# Designing a minibinder against a Saccharibacillus DinB family protein

The target, a DinB family protein from Saccharibacillus, poses a problem of mixed chemistry. At this site, tryptophan, phenylalanine and histidine rings lie among arginines and aspartates. A binder has to cover the rings while leaving nearby charges either paired or open to water.

The target sequence, which may be one domain of the protein: MGEREQRLHEYGRWIETMRALERKRESFWDRALGEGKWTLREMVAHIVEWDCHFYGNAVKKTAEGQATTLKRQNVDLFNAKASAAGLMLSGAELASRAVAVRELLMRTVGGMPDETYQRIAVQPDGLTFQPESFLRDSIRHDRHHLEQLRTLGRL

The starting design, a helical minibinder of 65 residues: MTVHDKIYDILSKYSDNFFPEAMEVIGGNEEPAEEALEALEKLKGDSDEEIYKIFDKIYEKYVKK

Nothing here is measured in an assay; structures and effects on binding are all predicted by a model. Each step makes replacements in the working design, the best binder so far, and is compared with it. Target residues are labelled as such, and all others belong to the binder.

Step 1. D9→N/F55→N replaces a helix 1 aspartate that forms a salt bridge with target R140 and a helix 4 ring that grazes target R72. Per the model, the pair probably impairs recognition severely. No reliable placement of the binder emerges, so lost charge pairing and disturbed packing within the binder are only possible explanations.

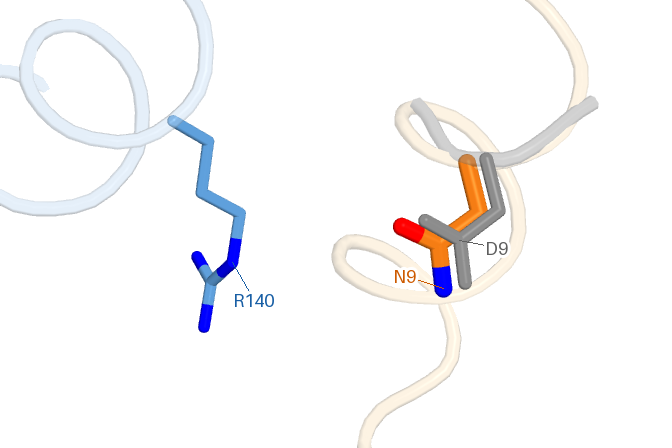
D9→N beside target R140, with the old side chain gray, the new one orange and target residues blue. Each close-up shows one of several predicted models, with close polar atoms joined by dashes; a bond that most other predictions lack is treated as absent in the text.

Step 2. P20→Y/M23→I alters helix 2, where P20 rests against target H46, W50 and H141, and M23 against target F54, F134, D137 and S138. Predicted binding comes out stronger, and both replacements enter the working design. Y20 spans target W50, F54 and H141, while I23 keeps target F54 and D137. Tyrosine may cover the aromatic patch more fully, but its contribution cannot be separated from that of isoleucine.

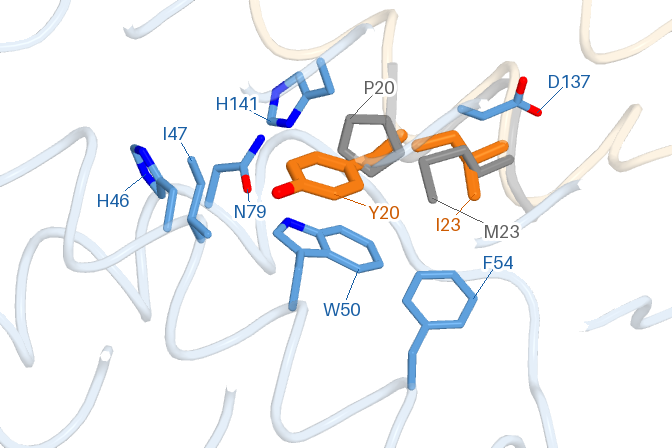
P20→Y/M23→I among target H46, W50, F54, D137 and H141.

Step 3. T2→S/F19→Y changes a loop residue with no lasting target contact and a helix 2 ring lying against target H141 and H144. The model's call on binding is strongly unfavorable. Y19 meets target R140, H141 and H144, but D16 loses its salt bridge to target K37 and Y52 its packing against target D76. The added hydroxyl may unsettle the surrounding fit.

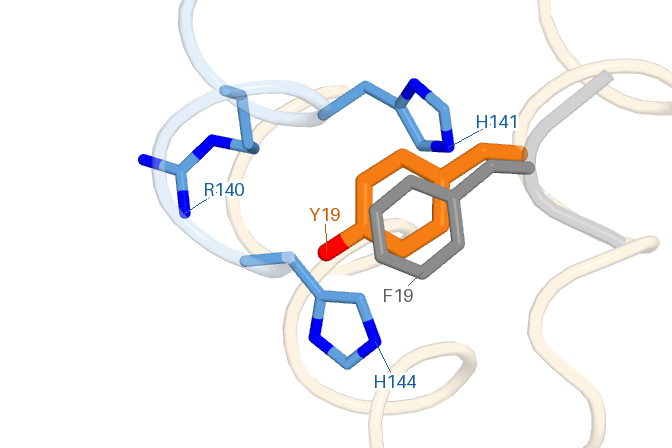
F19→Y beside target R140, H141 and H144.

Step 4. D9→Q/E24→R replaces the partner of target R140 and a helix 2 glutamate that contacts target W50 and R72 and hydrogen-bonds to the target Q73 backbone. This form is predicted to perform far worse than the working design. The model finds no dependable complex. Removing acids and adding a positive charge plausibly suits the target's arginines poorly.

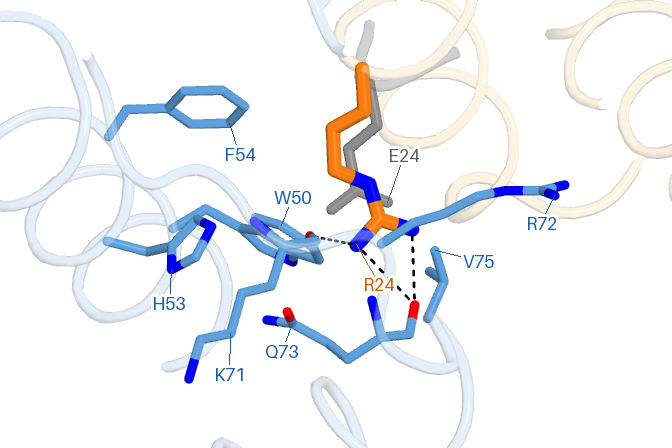
E24→R near target W50, H53, R72 and Q73.

Step 5. H4→K/I26→V changes a helix 1 contact with target R136 and a helix 2 residue that brushes target T128. According to the model, recognition probably suffers greatly. K4 forms a salt bridge with target D137, but the loop at G28 and N29 rearranges its hydrogen bonds, losing the one to target S133. That disturbance may outweigh the new charge pair.

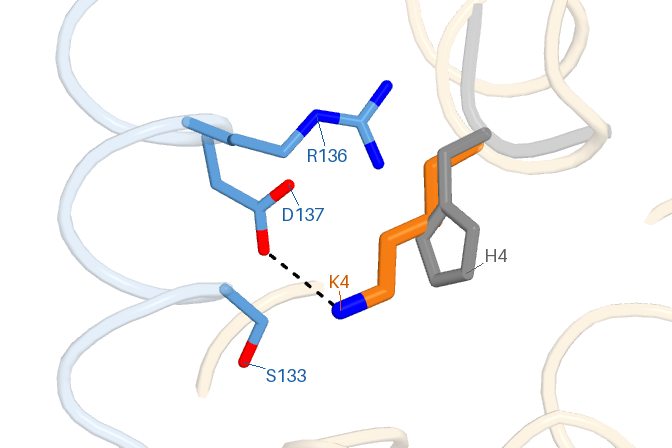
H4→K near target S133, R136 and D137.

Step 6. Y20→E/E24→Y exchanges the ring facing target W50, F54 and H141 with the acid beside target W50, R72 and Q73. Computed binding comes out much weaker. Yet E20 hydrogen-bonds to target H46, W50 and H141, and Y24 reaches widely, including to target H53, F54 and L127. Stripping water from a carboxylate among rings may cost more than these contacts repay.

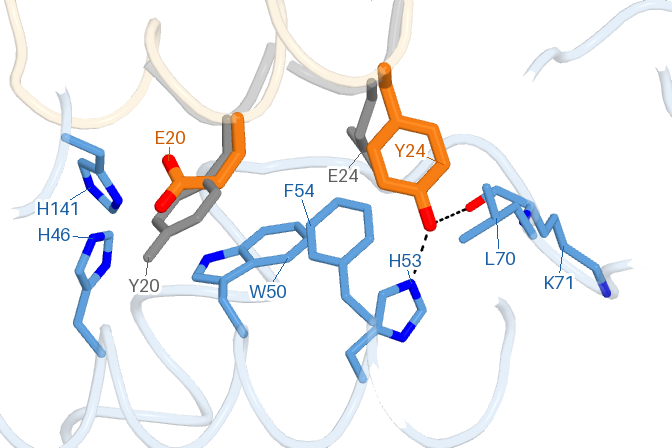
Y20→E/E24→Y among target H46, W50, H53, F54, K71 and H141.

Step 7. F19→Y alone adds a hydroxyl to the ring against target H141 and H144. The predicted effect on binding is strongly unfavorable. Both histidine contacts survive, but D5 takes over from D9 at target R140, and D16 loses its hydrogen bond to target Q148. The hydroxyl seems hard to accommodate and could account for step 3 without T2→S.

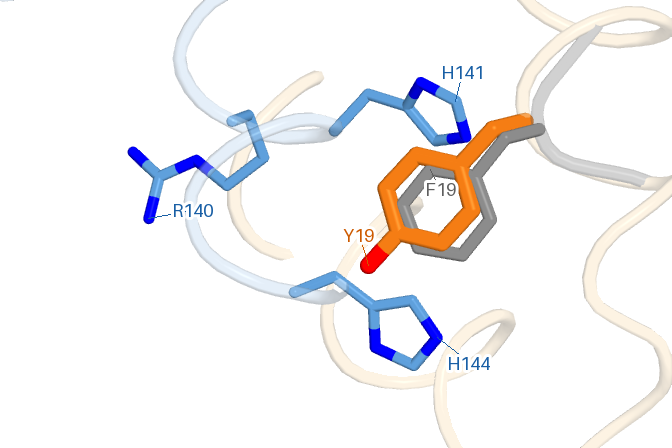
F19→Y with target R140, H141 and H144.

Step 8. E24→Q/V25→I changes helix 2 neighbors that both touch target R72, with E24 also meeting target W50 and Q73. This form is predicted to perform better and becomes the working design. Both new residues lie against target R72, and Q24 preserves the hydrogen bond to the target Q73 backbone. A neutral amide may be cheaper to bury, or isoleucine may fit more snugly; the contacts do not decide.

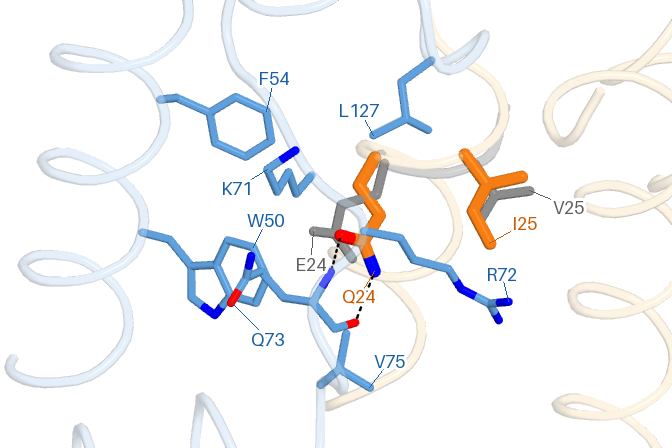
E24→Q/V25→I near target W50, R72 and Q73.

Step 9. I23→V/F55→S shortens the side chain against target F54 and D137 and removes the ring skimming target R72. Per the model, this probably impairs recognition. V23 retains only target F54, while S55 hydrogen-bonds to target R72. The new bond may not compensate for lost hydrophobic bulk, at the interface or inside the binder.

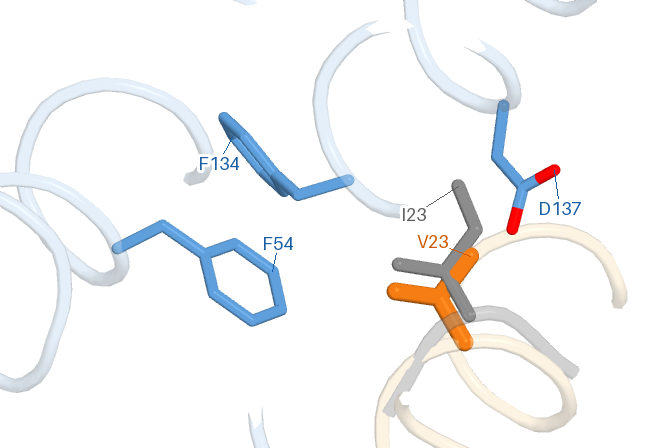
I23→V beside target F54, F134 and D137.

Step 10. F19→Y is applied to the updated working design, where F19 touches target R140, H141 and H144. Modelled binding comes out weaker. Y19 loses target R140, and neighboring Y20 loses target H46 and F54, again suggesting that the hydroxyl disturbs how helix 2 sits.

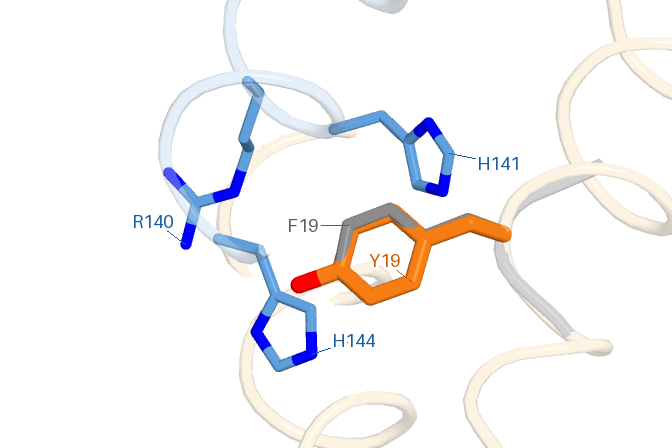
F19→Y next to target R140, H141 and H144.

Step 11. F19→L/Y20→H replaces that same phenylalanine and the tyrosine that contacts target H46, W50 and F54 and hydrogen-bonds to target H141. The computed verdict on binding is strongly unfavorable. L19 no longer reaches target R140, and H20 hydrogen-bonds to target W50 but loses target F54. Y8 also loses its hydrogen bond to target D137. The smaller pair may fill this surface less well.

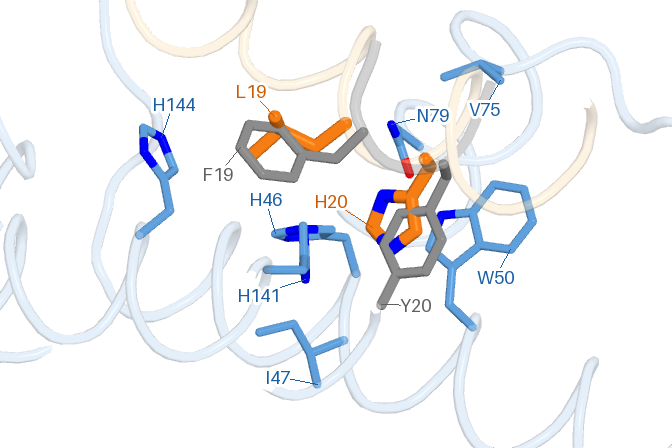
F19→L/Y20→H among target H46, W50, H141 and H144.

Step 12. F19→H/G27→E changes the ring against target R140, H141 and H144 and a loop glycine just within reach of target T128 and S133. This form is expected to perform far worse than the working design. The binder shifts, H19 has no stable target contact, and E27 pairs with target R136. Either a poorer hydrophobic anchor or the pull of the new salt bridge could drive the movement.

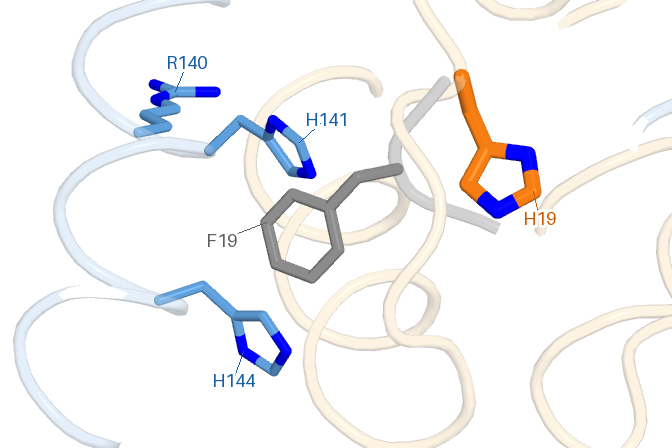
F19→H near target R140, H141 and H144.

Step 13. E21→K/Y52→L replaces a helix 2 acid paired with target R72 and a helix 4 tyrosine hydrogen-bonded to target D76, both touching target V75. By the model's account, recognition is probably badly impaired. The binder cannot be placed with confidence. Repulsion from target R72 and the missing hydroxyl are both plausible causes.

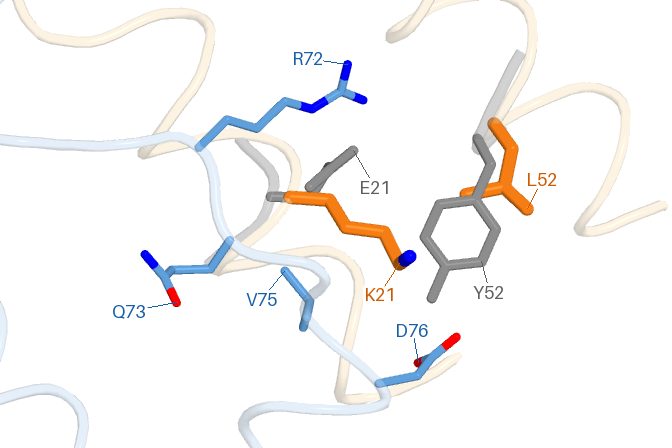
E21→K/Y52→L near target R72, V75 and D76.

Step 14. G28→K gives a long side chain to a loop position in glancing contact with target I120, T128, Q130 and S133. Predicted binding comes out much weaker. With no trustworthy complex, the reason is uncertain: the loop may need glycine's backbone freedom or lack room for a side chain.

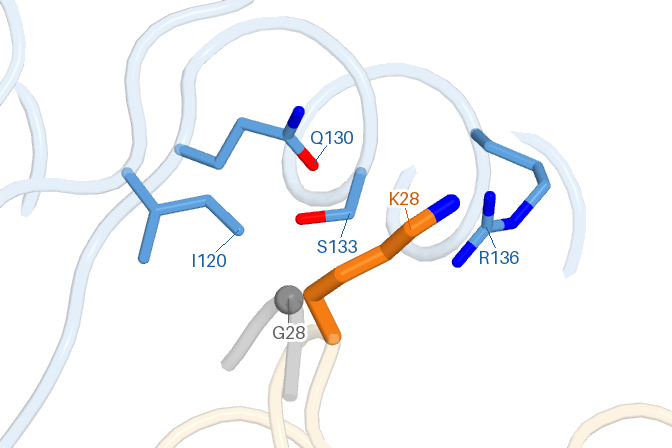
G28→K near target I120, Q130, S133 and R136.

Step 15. Y20→K/G28→E replaces the ring among target H46, W50, F54 and H141, along with the same loop glycine. The model judges the effect on binding strongly unfavorable. It settles on no clear arrangement. A charge among the rings and the loss of glycine could each be responsible, echoing steps 6 and 14.

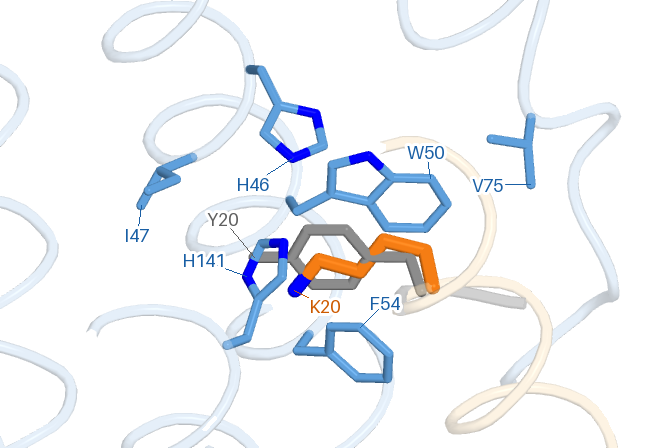
Y20→K among target H46, W50, F54 and H141.

Step 16. Y8→R/E21→Y replaces a helix 1 tyrosine, which hydrogen-bonds to target D137 and leans on target R140, and the acid paired with target R72. This form is predicted to fare far worse than the working design. Its position on the target is unresolved. R8 may repel target R140, and Y21 cannot supply a salt bridge.

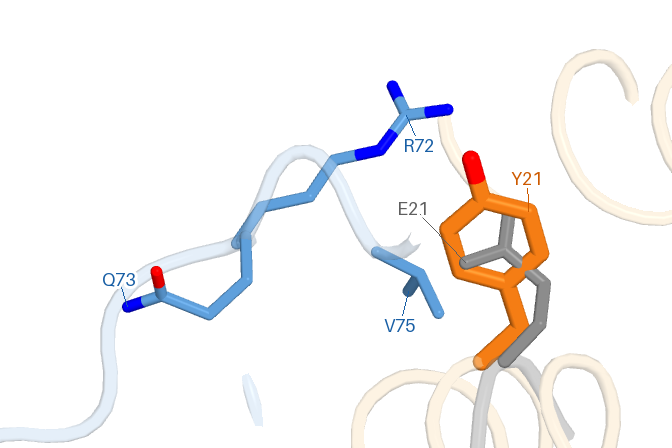
E21→Y beside target R72, Q73 and V75.

Step 17. D16→E/Y20→N lengthens a helix 2 acid engaging target K37, W38, H144, H145 and Q148, and removes the ring from the patch around target W50. Per the model, recognition probably stays about the same, so the working design is unchanged. E16 keeps those partners except target H145, while N20 touches target W50 and V75 and hydrogen-bonds to target N79. A neutral amide thus seems workable at position 20, at least alongside E16.

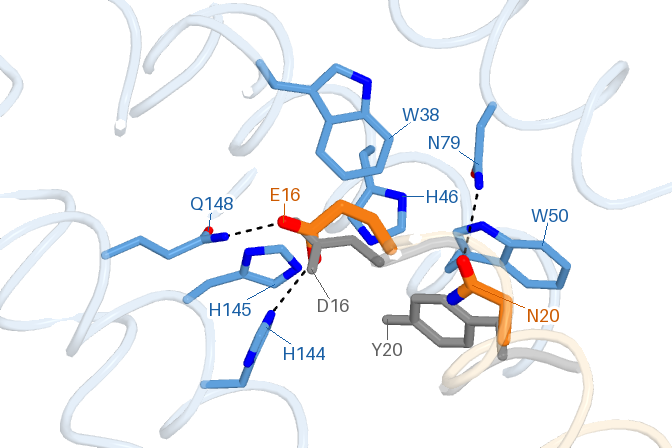
D16→E/Y20→N among target W38, W50, N79, H144 and Q148.

Step 18. E21→D/D56→E shortens one acid and lengthens another, in helices 2 and 4. Both pair with target R72, and E21 also touches target V75. Computed binding comes out much weaker. The salt bridges persist, but positions 21 and 52 lose target V75 as Y20 gains it, and F19 loses target R140. Since charge is conserved, side-chain reach probably matters.

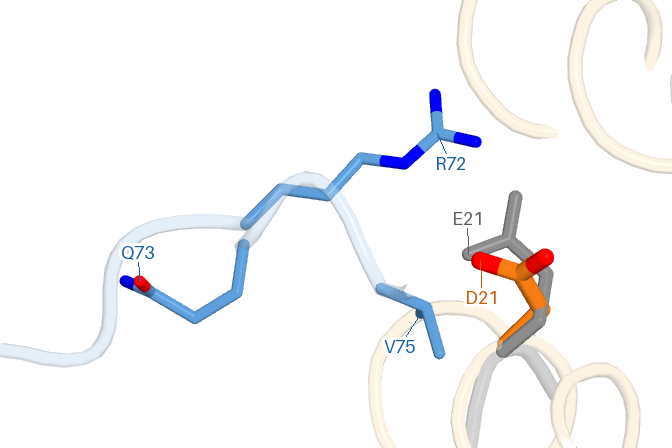
E21→D beside target R72, Q73 and V75.

Step 19. H4→P replaces the histidine resting against target R136 near the start of helix 1. The model's call on binding is favorable, and the replacement is kept. P4 maintains that contact, and the G27 backbone gains a hydrogen bond to target T128, although Y20 loses its own to target H141. Proline often suits a helix's first turn and may steady this one; the contacts alone do not explain the gain.

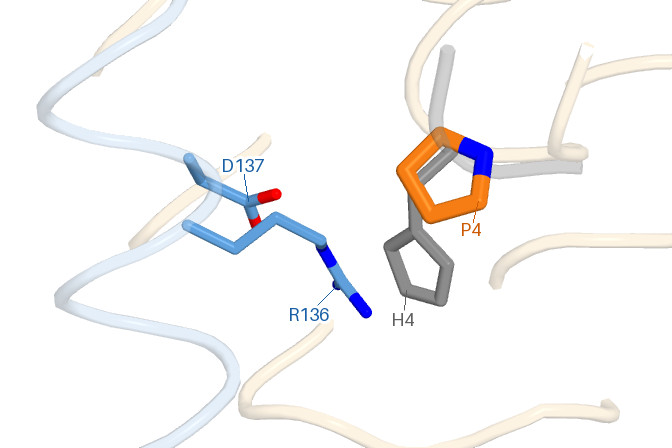
H4→P beside target R136 and D137.

The best design overall carries H4→P/P20→Y/M23→I/E24→Q/V25→I. It is predicted to be a far better binder than the start, with a confidently modelled interface.

Its sequence: MTVPDKIYDILSKYSDNFFYEAIQIIGGNEEPAEEALEALEKLKGDSDEEIYKIFDKIYEKYVKK

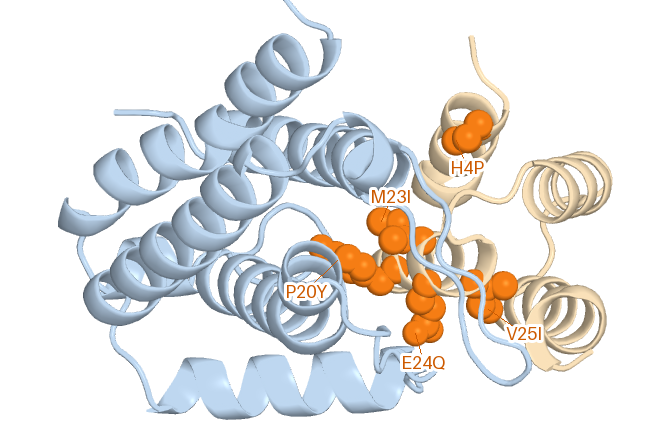
The final complex, with the target pale blue, the binder pale orange and side chains that differ from the start as orange spheres.

The predictions favor an interface centered on helix 2. Phenylalanine at 19 suits target R140, H141 and H144. Position 20 favors an uncharged residue, with tyrosine covering target W50, F54 and H141 and asparagine a possible alternative. Isoleucine at 23 meets target F54, while glutamine at 24 and isoleucine at 25 lie along target R72, though these choices were tested only in pairs.

Around this center, the favored design keeps acids facing the target's positive charges: D9 for target R140, D16 for target K37, and E21 and D56, at their original lengths, for target R72. Y8 hydrogen-bonds to target D137, and N17 and Y52 to target D76. Proline at 4 and glycine at 28 each have support from a single replacement.

The predictions argue against tyrosine at 19 and lysine at 28. Less directly, they disfavor leucine or histidine at 19, a charge at 20, small polar residues at 55, and positive charges facing the target's arginines. They also give no reason to accept a new salt bridge or hydrogen bond at the expense of the surrounding fit.